# Mutations at a nanobody interface with a NIPSNAP family protein

## The starting design

The starting design was a 122-residue nanobody (VHH) modelled against a NIPSNAP family protein from the Rhizobium/Agrobacterium group. All structures and binding outcomes here are a model's in silico predictions, not measurements. Numbering is sequential along each chain rather than by an antibody scheme.

Target sequence: MITCYLKYTIDPHKLAEFEDYARLWIPIVNRMGGTHHGYFLPSEGANNIALALFSFPSLAAYEDYRARMAVDPECIAAYELDKCNRSIISFERSFMRPMFG

Starting nanobody: QVQLQESGGGLVQAGGSLRLSCAASGNTDDADLMGWYRQAPGKEREFVAGINWRGETAYADSVKGRFTISRDNAKNTVYLQMNSLKPEDTAVYYCAVLPILGGLRGRSYDYWGQGTQVTVSS

Structure prediction before any mutation:
Amino acid sequence: MITCYLKYTIDPHKLAEFEDYARLWIPIVNRMGGTHHGYFLPSEGANNIALALFSFPSLAAYEDYRARMAVDPECIAAYELDKCNRSIISFERSFMRPMFG
Amino acid sequence: QVQLQESGGGLVQAGGSLRLSCAASGNTDDADLMGWYRQAPGKEREFVAGINWRGETAYADSVKGRFTISRDNAKNTVYLQMNSLKPEDTAVYYCAVLPILGGLRGRSYDYWGQGTQVTVSS
């Protein structure tokens, strides 16, 4: 099992737009063979940092997910929403070995 | 870096056909989607068709059954066969290479061509 860790630097004036965008991806990841562990939004501390975590059985399963999402109608609609909102300034992505207990 | 060159646009009568080509130069190994967008005057750019690295395709509802996207990996070229053209297909058509990274698109790696005009007269 492999966990994708995403750290977003977001425009703090566009948190609502980021939330709308992020909410689309939880069910998408879950129906495409992943397990989404949730988004973690600004609360106390930095006002422009968000995190997301989701897991796949392997890197091969993740590569299959990437191919499938690129041509999925919901994912294409989500990409178009991101173009309009421009809520994400930058991101960091890492693949980690999970330890849940 | 990637450079995209569109060709094949022009003027055609309604019901006619055109074939657009997009030749990519440079490294496209990290592209999740290669495809076509279009923009009519006064409208926002909209998705038309895309193809992933495995050859799977997606189409906008407005072009399904009329347009076919294909890819020649050896030439690093994407084609859009446009049949049964309608006046509402009139737009500038843009080739795009999109390195979609996980659940979010990386904006700094989007590549776009200069566009090719398609005009469908009634």

CDR2 lay along a target helix, with Arg54 forming a salt bridge to target Asp64 and Asn52, Trp53 and Ala58 covering target Ala67 and Val71. In CDR1, Asp32 paired with target Arg66 and Leu33 touched target Ala70. Framework residues Tyr37 and Phe47 met target Lys83 and Ile76, respectively. CDR3 rested on the target's helical Met69 and Tyr79 and reached its strand residues Tyr8 and Phe91.

Each trial modified the incumbent, the best design so far, and was compared with it.

## CDR2 and CDR3 along the target helices

Trial 1 combined A58Y and G102Q. Ala58 had rested on target Val71, while Gly102 grazed target Trp25, Tyr65 and Met69. Predicted binding was weaker. The pose shifted, Tyr58 extended to target Pro73 and Ile76, and Gln102 met target Trp25, Phe54 and Met69 and hydrogen-bonded to Tyr65. The added bulk may have displaced the binder, offsetting these contacts.

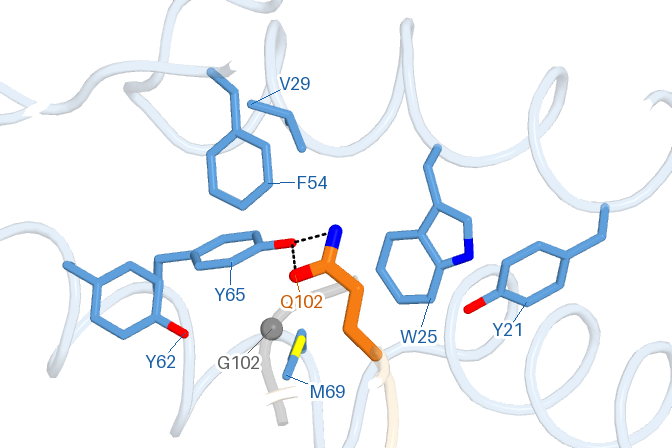
G102Q near target Trp25, Phe54, Tyr65 and Met69, with the old side chain gray, the new one orange and target residues blue. These views use one predicted model apiece and draw its polar contacts as dashes; the text goes by what most predictions agree on, which may be fewer bonds.

Trial 2 introduced N52E and I100D. Asn52 had hydrogen-bonded to the backbone of target Ala67 and touched Val71; Ile100 had lain against target Met69 and Tyr79. The pair was predicted to be strongly deleterious, and the model could not place the binder reliably. Burying carboxylates against these largely nonpolar surfaces was probably costly.

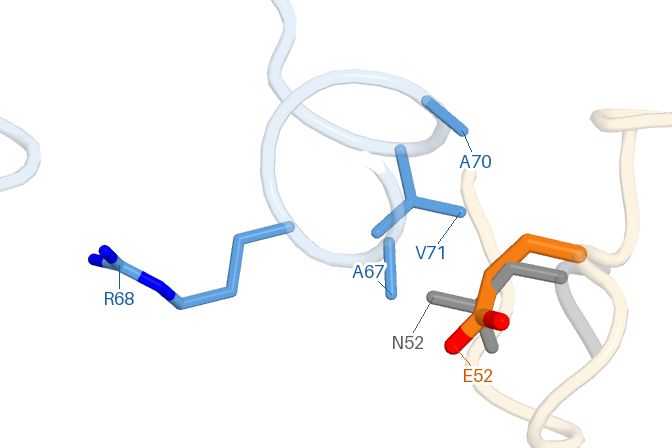
N52E beside target Ala67, Arg68, Ala70 and Val71.

In trial 3, R54N replaced the partner of target Asp64, and R105T replaced a residue that brushed target Tyr21, Asp82 and Lys83. Predicted affinity decreased sharply, leaving no dependable pose. Loss of the salt bridge was a plausible cause, although the mutations were not separated.

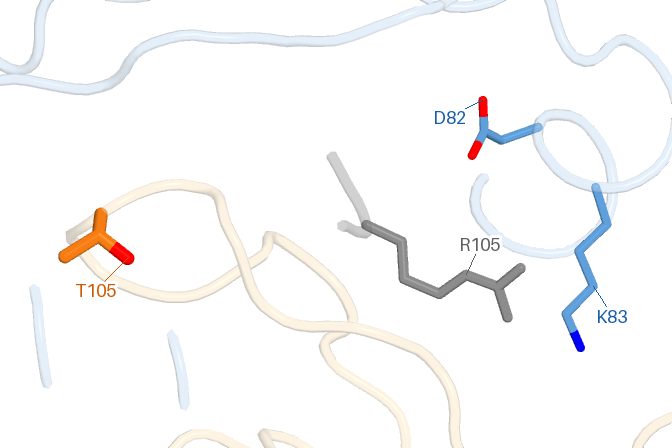
R105T near target Asp82 and Lys83, with the variant laid onto the earlier design's pose.

## CDR3 at the target strands and CDR2 near Val71

Trial 4 paired L104V with R105F. Leu104 had contacted target Tyr8, whereas Arg105 was only loosely engaged. The change was predicted to be neutral and was not retained. Val104 merely grazed target Arg66 and Phe105 found no stable partner, suggesting that the original side chains had contributed little.

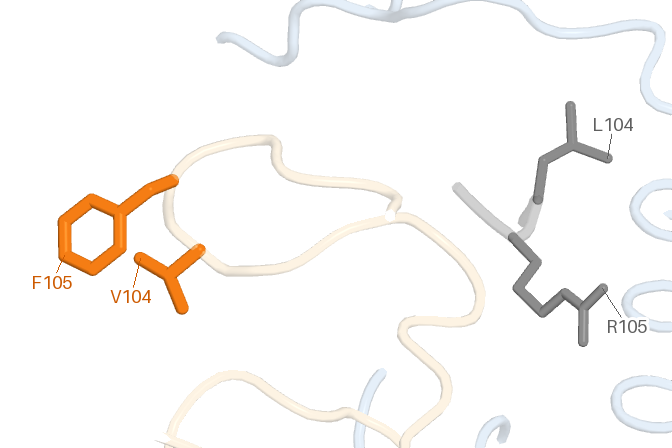
L104V and R105F, with the old binder laid onto the new pose and no target residue close enough to draw.

Trial 5 tested A58K alone, at the contact with target Val71. The variant ranked lower. Lys58 reached target Pro73 as well, and binder Asp110 gained a salt bridge to target Lys83, but a charged side chain probably suited the nonpolar patch poorly.

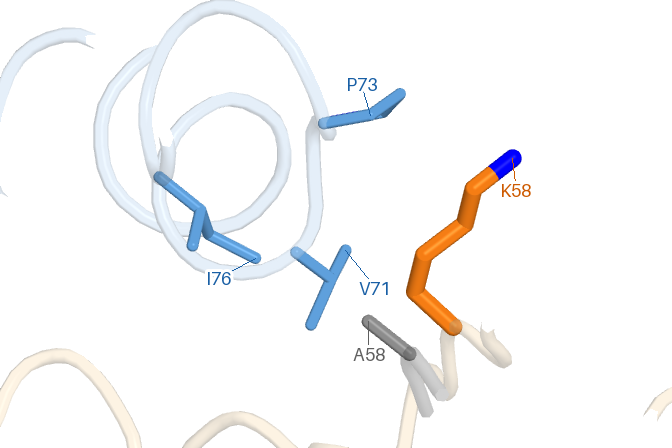
A58K beside target Val71, Pro73 and Ile76.

Trial 6 made L104G, R105S and R107S. Leu104 had touched target Tyr8, Arg105 had made only glancing contacts, and Arg107 had packed against target Ile88 and bonded to its backbone while lying near target Arg86. Predicted affinity increased, and this design became the incumbent.

The Gly104 backbone now hydrogen-bonded to target Tyr8 and Tyr39, and that of Gly103 to target Tyr65. Ser105 nestled against target Leu6 and Phe91 and bonded to Arg93, while Ser107 bonded to target Lys83. Smaller residues apparently let the main chain approach the strands, and relief of the repulsion from Arg86 may have helped. No single mutation could be credited.

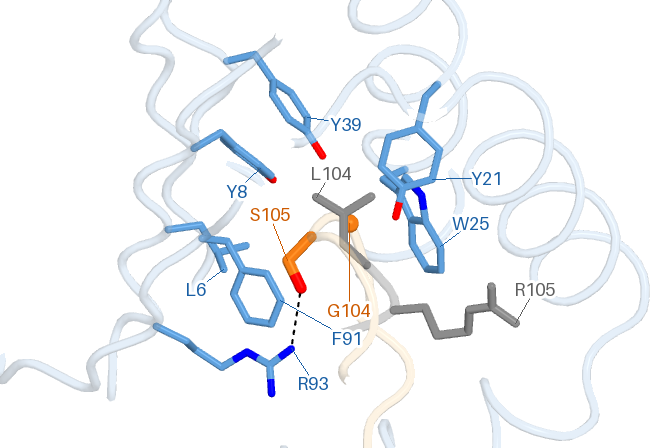
L104G and R105S among target Leu6, Tyr8, Tyr39, Phe91 and Arg93.

## The CDR2 turn and its neighboring loops

Trial 7 combined L33Y, R54W and L101R. Leu33 had touched target Ala70, Arg54 had paired with target Asp64, and Leu101 had covered target Ala70 and Tyr79. The set was predicted to diminish binding greatly, and no reliable complex emerged. Removing a salt bridge, enlarging a contact residue and placing charge on a hydrophobic surface could each have contributed.

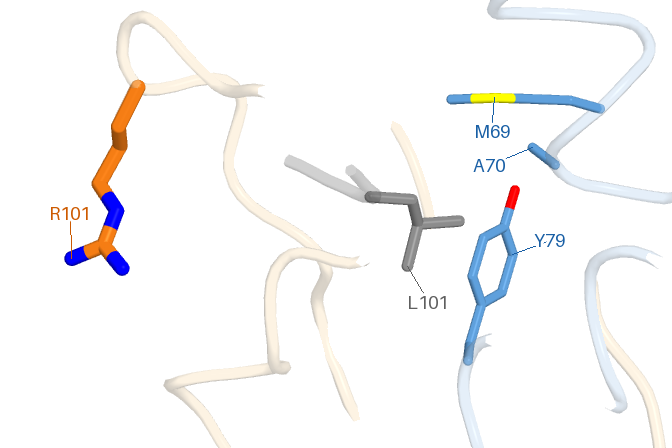
L101R near target Met69, Ala70 and Tyr79, with the variant laid onto the earlier design's pose.

Trial 8 comprised R54F, T57G and G104K. These replaced the arginine facing target Asp64, a threonine skimming target Val71, and the glycine bonded to target Tyr8 and Tyr39. The design ranked far lower, with its placement uncertain. Phenylalanine could not preserve the salt bridge, and lysine may have crowded the closely fitted CDR3.

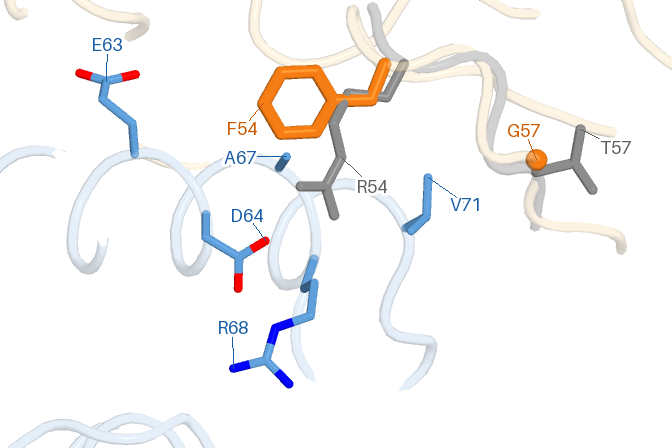
R54F and T57G near target Asp64, Ala67, Arg68 and Val71.

Trial 9 reversed a charge with E56K, where Glu56 had lightly touched target Ala67 and Val71. Predicted binding was much weaker. Lys56 lay against Val71, a contact that did not explain the loss. An unfavorable charge near target Arg68 was one possibility.

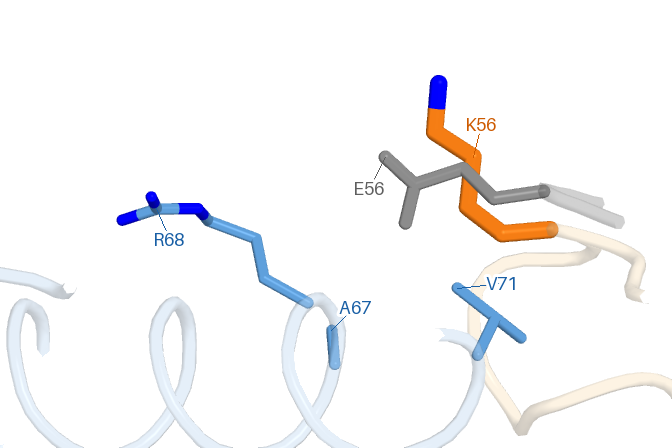
E56K beside target Ala67, Arg68 and Val71.

## The CDR3 glycines and the edge of CDR2

In trial 10, G103T added a side chain where the backbone had bonded to target Tyr65. Predicted affinity was essentially unchanged, and the incumbent stayed. Thr103 met target Phe91, and binder Gly104 lost its bond to target Tyr8 but gained one to Tyr21. The loop seemed to accommodate a small residue by trading contacts.

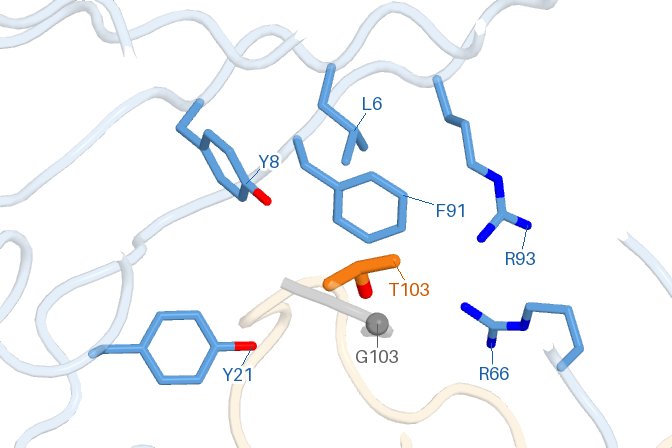
G103T near target Tyr8, Tyr21, Phe91 and Arg93, with the old binder laid onto the new pose.

Trial 11 made T57K at a position in marginal contact with target Val71. It was predicted to be neutral and was set aside. Lys57 remained just as peripheral, which probably explained why lysine was tolerated here, unlike at positions 56 and 58.

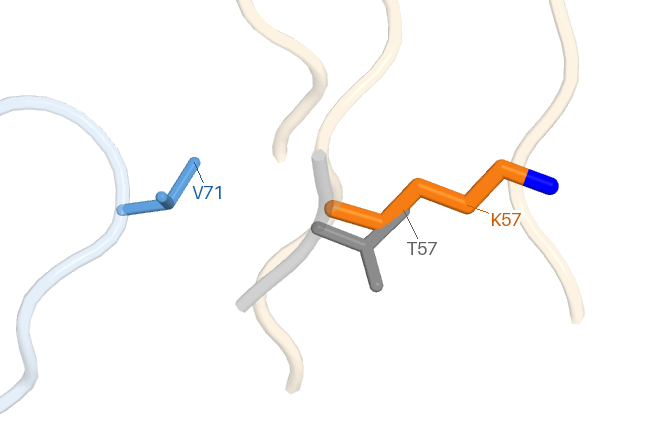
T57K near target Val71.

Trial 12 replaced glycines through G50N, G103R and G106N. Gly50 had lacked a steady contact, Gly103 had bonded to target Tyr65, and Gly106 had skirted target Tyr21, Asp82, Ile88 and Phe91. The combination was predicted to be deleterious. In a shifted pose, Asn50 and Asn106 bonded to the backbones of target Ala70 and Arg93, respectively, while Arg103 only grazed target Glu63. The new bonds apparently failed to compensate for losses that included binder Asp32's salt bridge and Gly104's bond to target Tyr8.

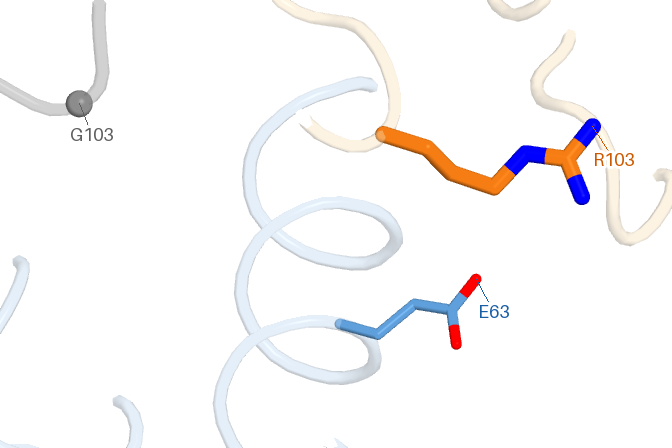
G103R near target Glu63, with the old binder laid onto the new pose.

## The surface from Met69 to Tyr79

Trial 13 joined A58I, at the contact with target Val71, to L101G, which removed a side chain from target Ala70 and Tyr79. Together they were predicted to boost binding, and both were carried forward. Ile58 spread across target Val71, Asp72, Pro73 and Ile76. Gly101 made little contact, but binder Ile100 now packed against target Met69 and Ala70. Isoleucine plausibly covered its patch without lysine's charge or tyrosine's bulk, and glycine may have let Ile100 settle, though neither mutation was tested alone.

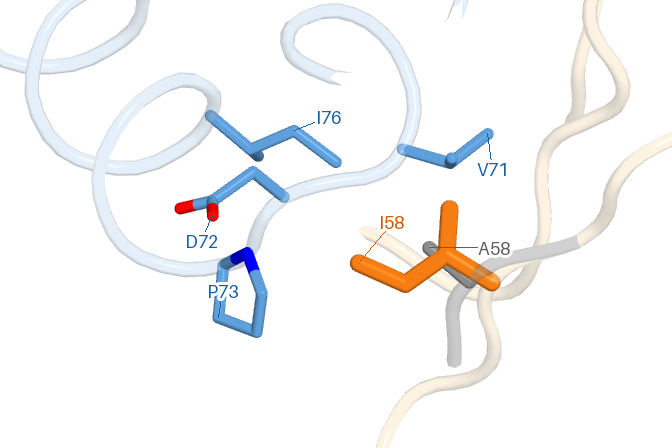
A58I against target Val71, Asp72, Pro73 and Ile76.

Trial 14 introduced P99N at a residue that had scarcely reached target Tyr79. The mutation was predicted to be beneficial and entered the incumbent. Asn99 only brushed target Arg66 and Tyr79, and a bond from binder Ser107 to target Asp82 was lost, so the contacts did not account for the gain. Releasing proline's backbone constraint may have eased the loop's fit.

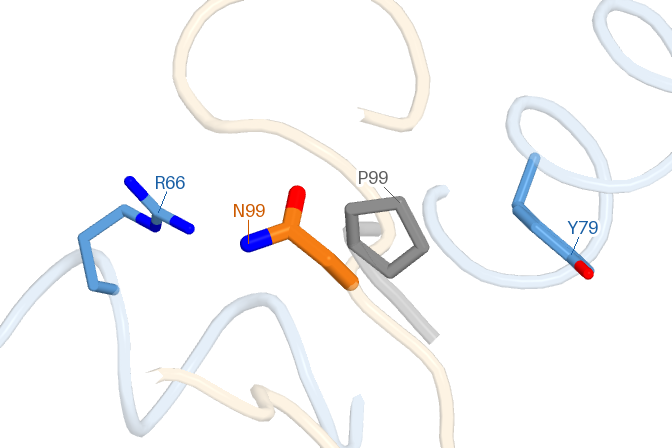
P99N near target Arg66 and Tyr79.

## The contacts around Ala67 and Phe91

Trial 15 combined N52R, S105V and G106F. Asn52 had bonded to the backbone of target Ala67, Ser105 had contacted target Leu6, Phe91 and Arg93, and the Gly106 backbone had bonded to target Tyr21. Predicted affinity decreased steeply, and no pose could be trusted. Arginine and phenylalanine may have overfilled their sites, while valine lacked the hydroxyl suited to Arg93.

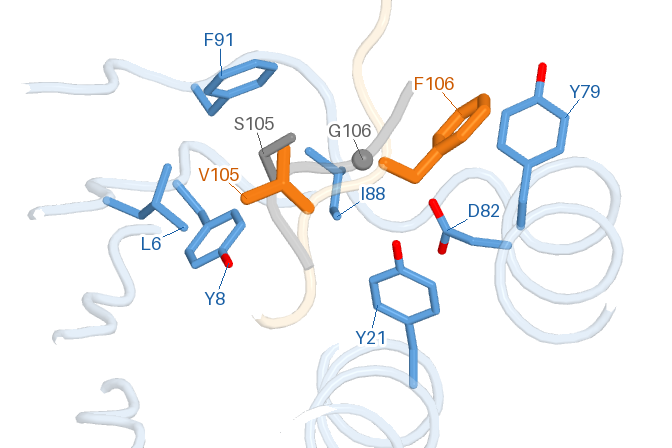
S105V and G106F near target Leu6, Tyr8, Tyr21 and Phe91.

Trial 16 tested R54W by itself, replacing the arginine that paired with target Asp64 and lay over Ala67. The design ranked lower. Trp54 still covered both residues but formed no salt bridge. This suggested that the charge mattered beyond packing, consistent with the earlier combinations that removed Arg54.

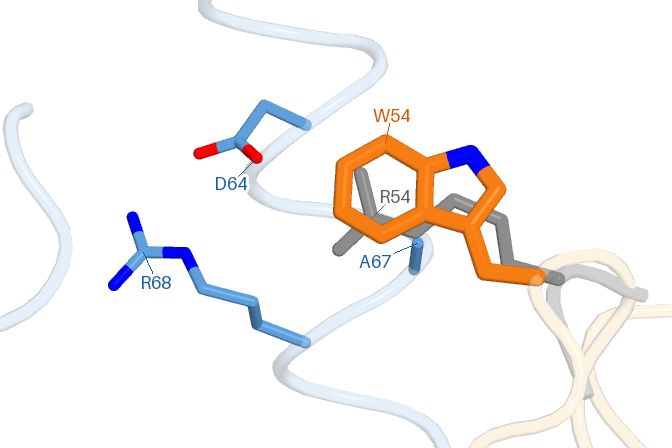
R54W beside target Asp64, Ala67 and Arg68.

Trial 17 isolated G103R, at a glycine now bonded through its backbone to target Tyr39 and Tyr65. Predicted binding was weaker. Arg103 pressed against the like-charged target Arg66, binder Gly104 lost its bond to target Tyr8, and Ser105 left target Leu6 and Phe91. Repulsion and length probably disturbed a loop that had earlier tolerated the smaller, uncharged threonine.

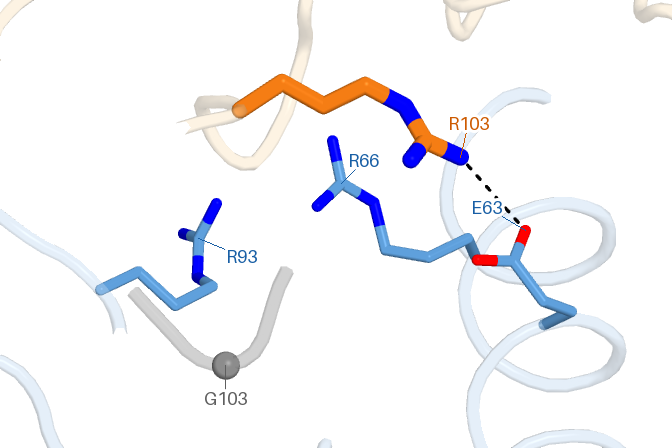
G103R near target Glu63, Arg66 and Arg93.

Trial 18 made G101E, G103L and G106L. Gly101 had grazed target Trp25 and Met69, Gly103 had bonded to target Tyr39 and Tyr65, and Gly106 to target Tyr21. The set was predicted to diminish binding. Glu101 packed against Trp25 and Met69 and bonded to Tyr65, Leu103 met target Phe91, and Leu106 had no lasting contact. Binder Gly104 and Ser105 lost their bonds to target Tyr8 and Arg93, suggesting that the side chains had displaced the loop.

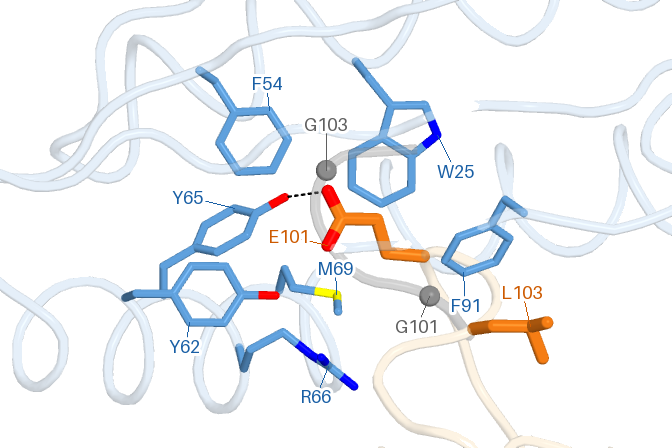
G101E and G103L among target Trp25, Tyr65, Met69 and Phe91.

Trial 19 paired N52L with L98F. Asn52 had bonded to target Ala67 and touched Val71, and Leu98 had rested on target Tyr79. The variant ranked far lower and could not be docked with confidence. Leucine could not supply asparagine's side-chain hydrogen bond, and phenylalanine may have crowded Tyr79. Every replacement of Asn52 accompanied a large predicted loss, but always alongside other mutations.

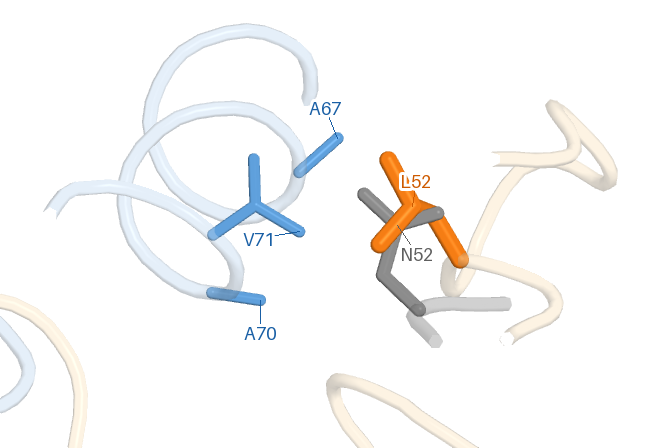
N52L beside target Ala67, Ala70 and Val71.

## The resulting interface

The best design was that of trial 14, carrying A58I, P99N, L101G, L104G, R105S and R107S. It ranked far higher than the starting nanobody, and its interface was predicted with confidence.

Final nanobody: QVQLQESGGGLVQAGGSLRLSCAASGNTDDADLMGWYRQAPGKEREFVAGINWRGETIYADSVKGRFTISRDNAKNTVYLQMNSLKPEDTAVYYCAVLNIGGGGSGSSYDYWGQGTQVTVSS

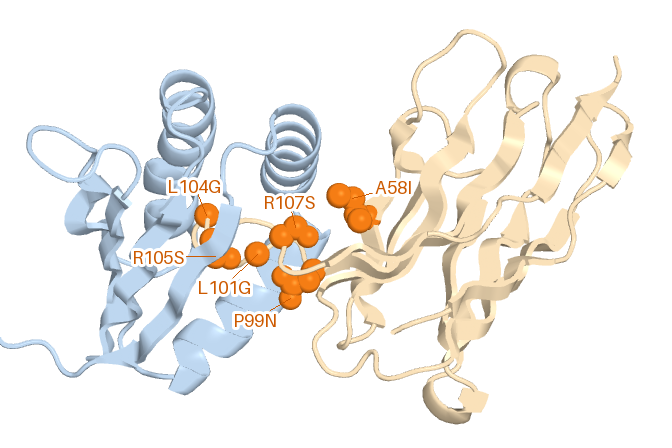
The final complex, with the target pale blue, the binder pale orange and side chains that differ from the start as orange spheres.

Along the target helices, the predictions favored complementary charges: binder Arg54 opposite target Asp64, Asp32 opposite Arg66, and Asp110 opposite Lys83, with only Arg54 tested directly. They also favored keeping binder Asn52 for its bond to the target Ala67 backbone, and Glu56 over lysine. The nonpolar surface suited medium-sized aliphatic residues, with binder Ile58 on target Val71 and Pro73, Ile100 on Met69, Cys75 and Tyr79, and Leu98 on Tyr79.

Toward the strands, the predictions favored a compact, flexible CDR3, with asparagine rather than proline at position 99, glycines at 101–104 and 106, and serines at 105 and 107. This let the binder backbone hydrogen-bond to target Tyr8, Tyr21, Tyr39, Tyr65 and Arg93, with Ser105 fitted against target Leu6 and Phe91. They disfavored bulky residues in the glycine run, charges on the nonpolar patches, and added positive charge near target Arg66 or at binder position 56.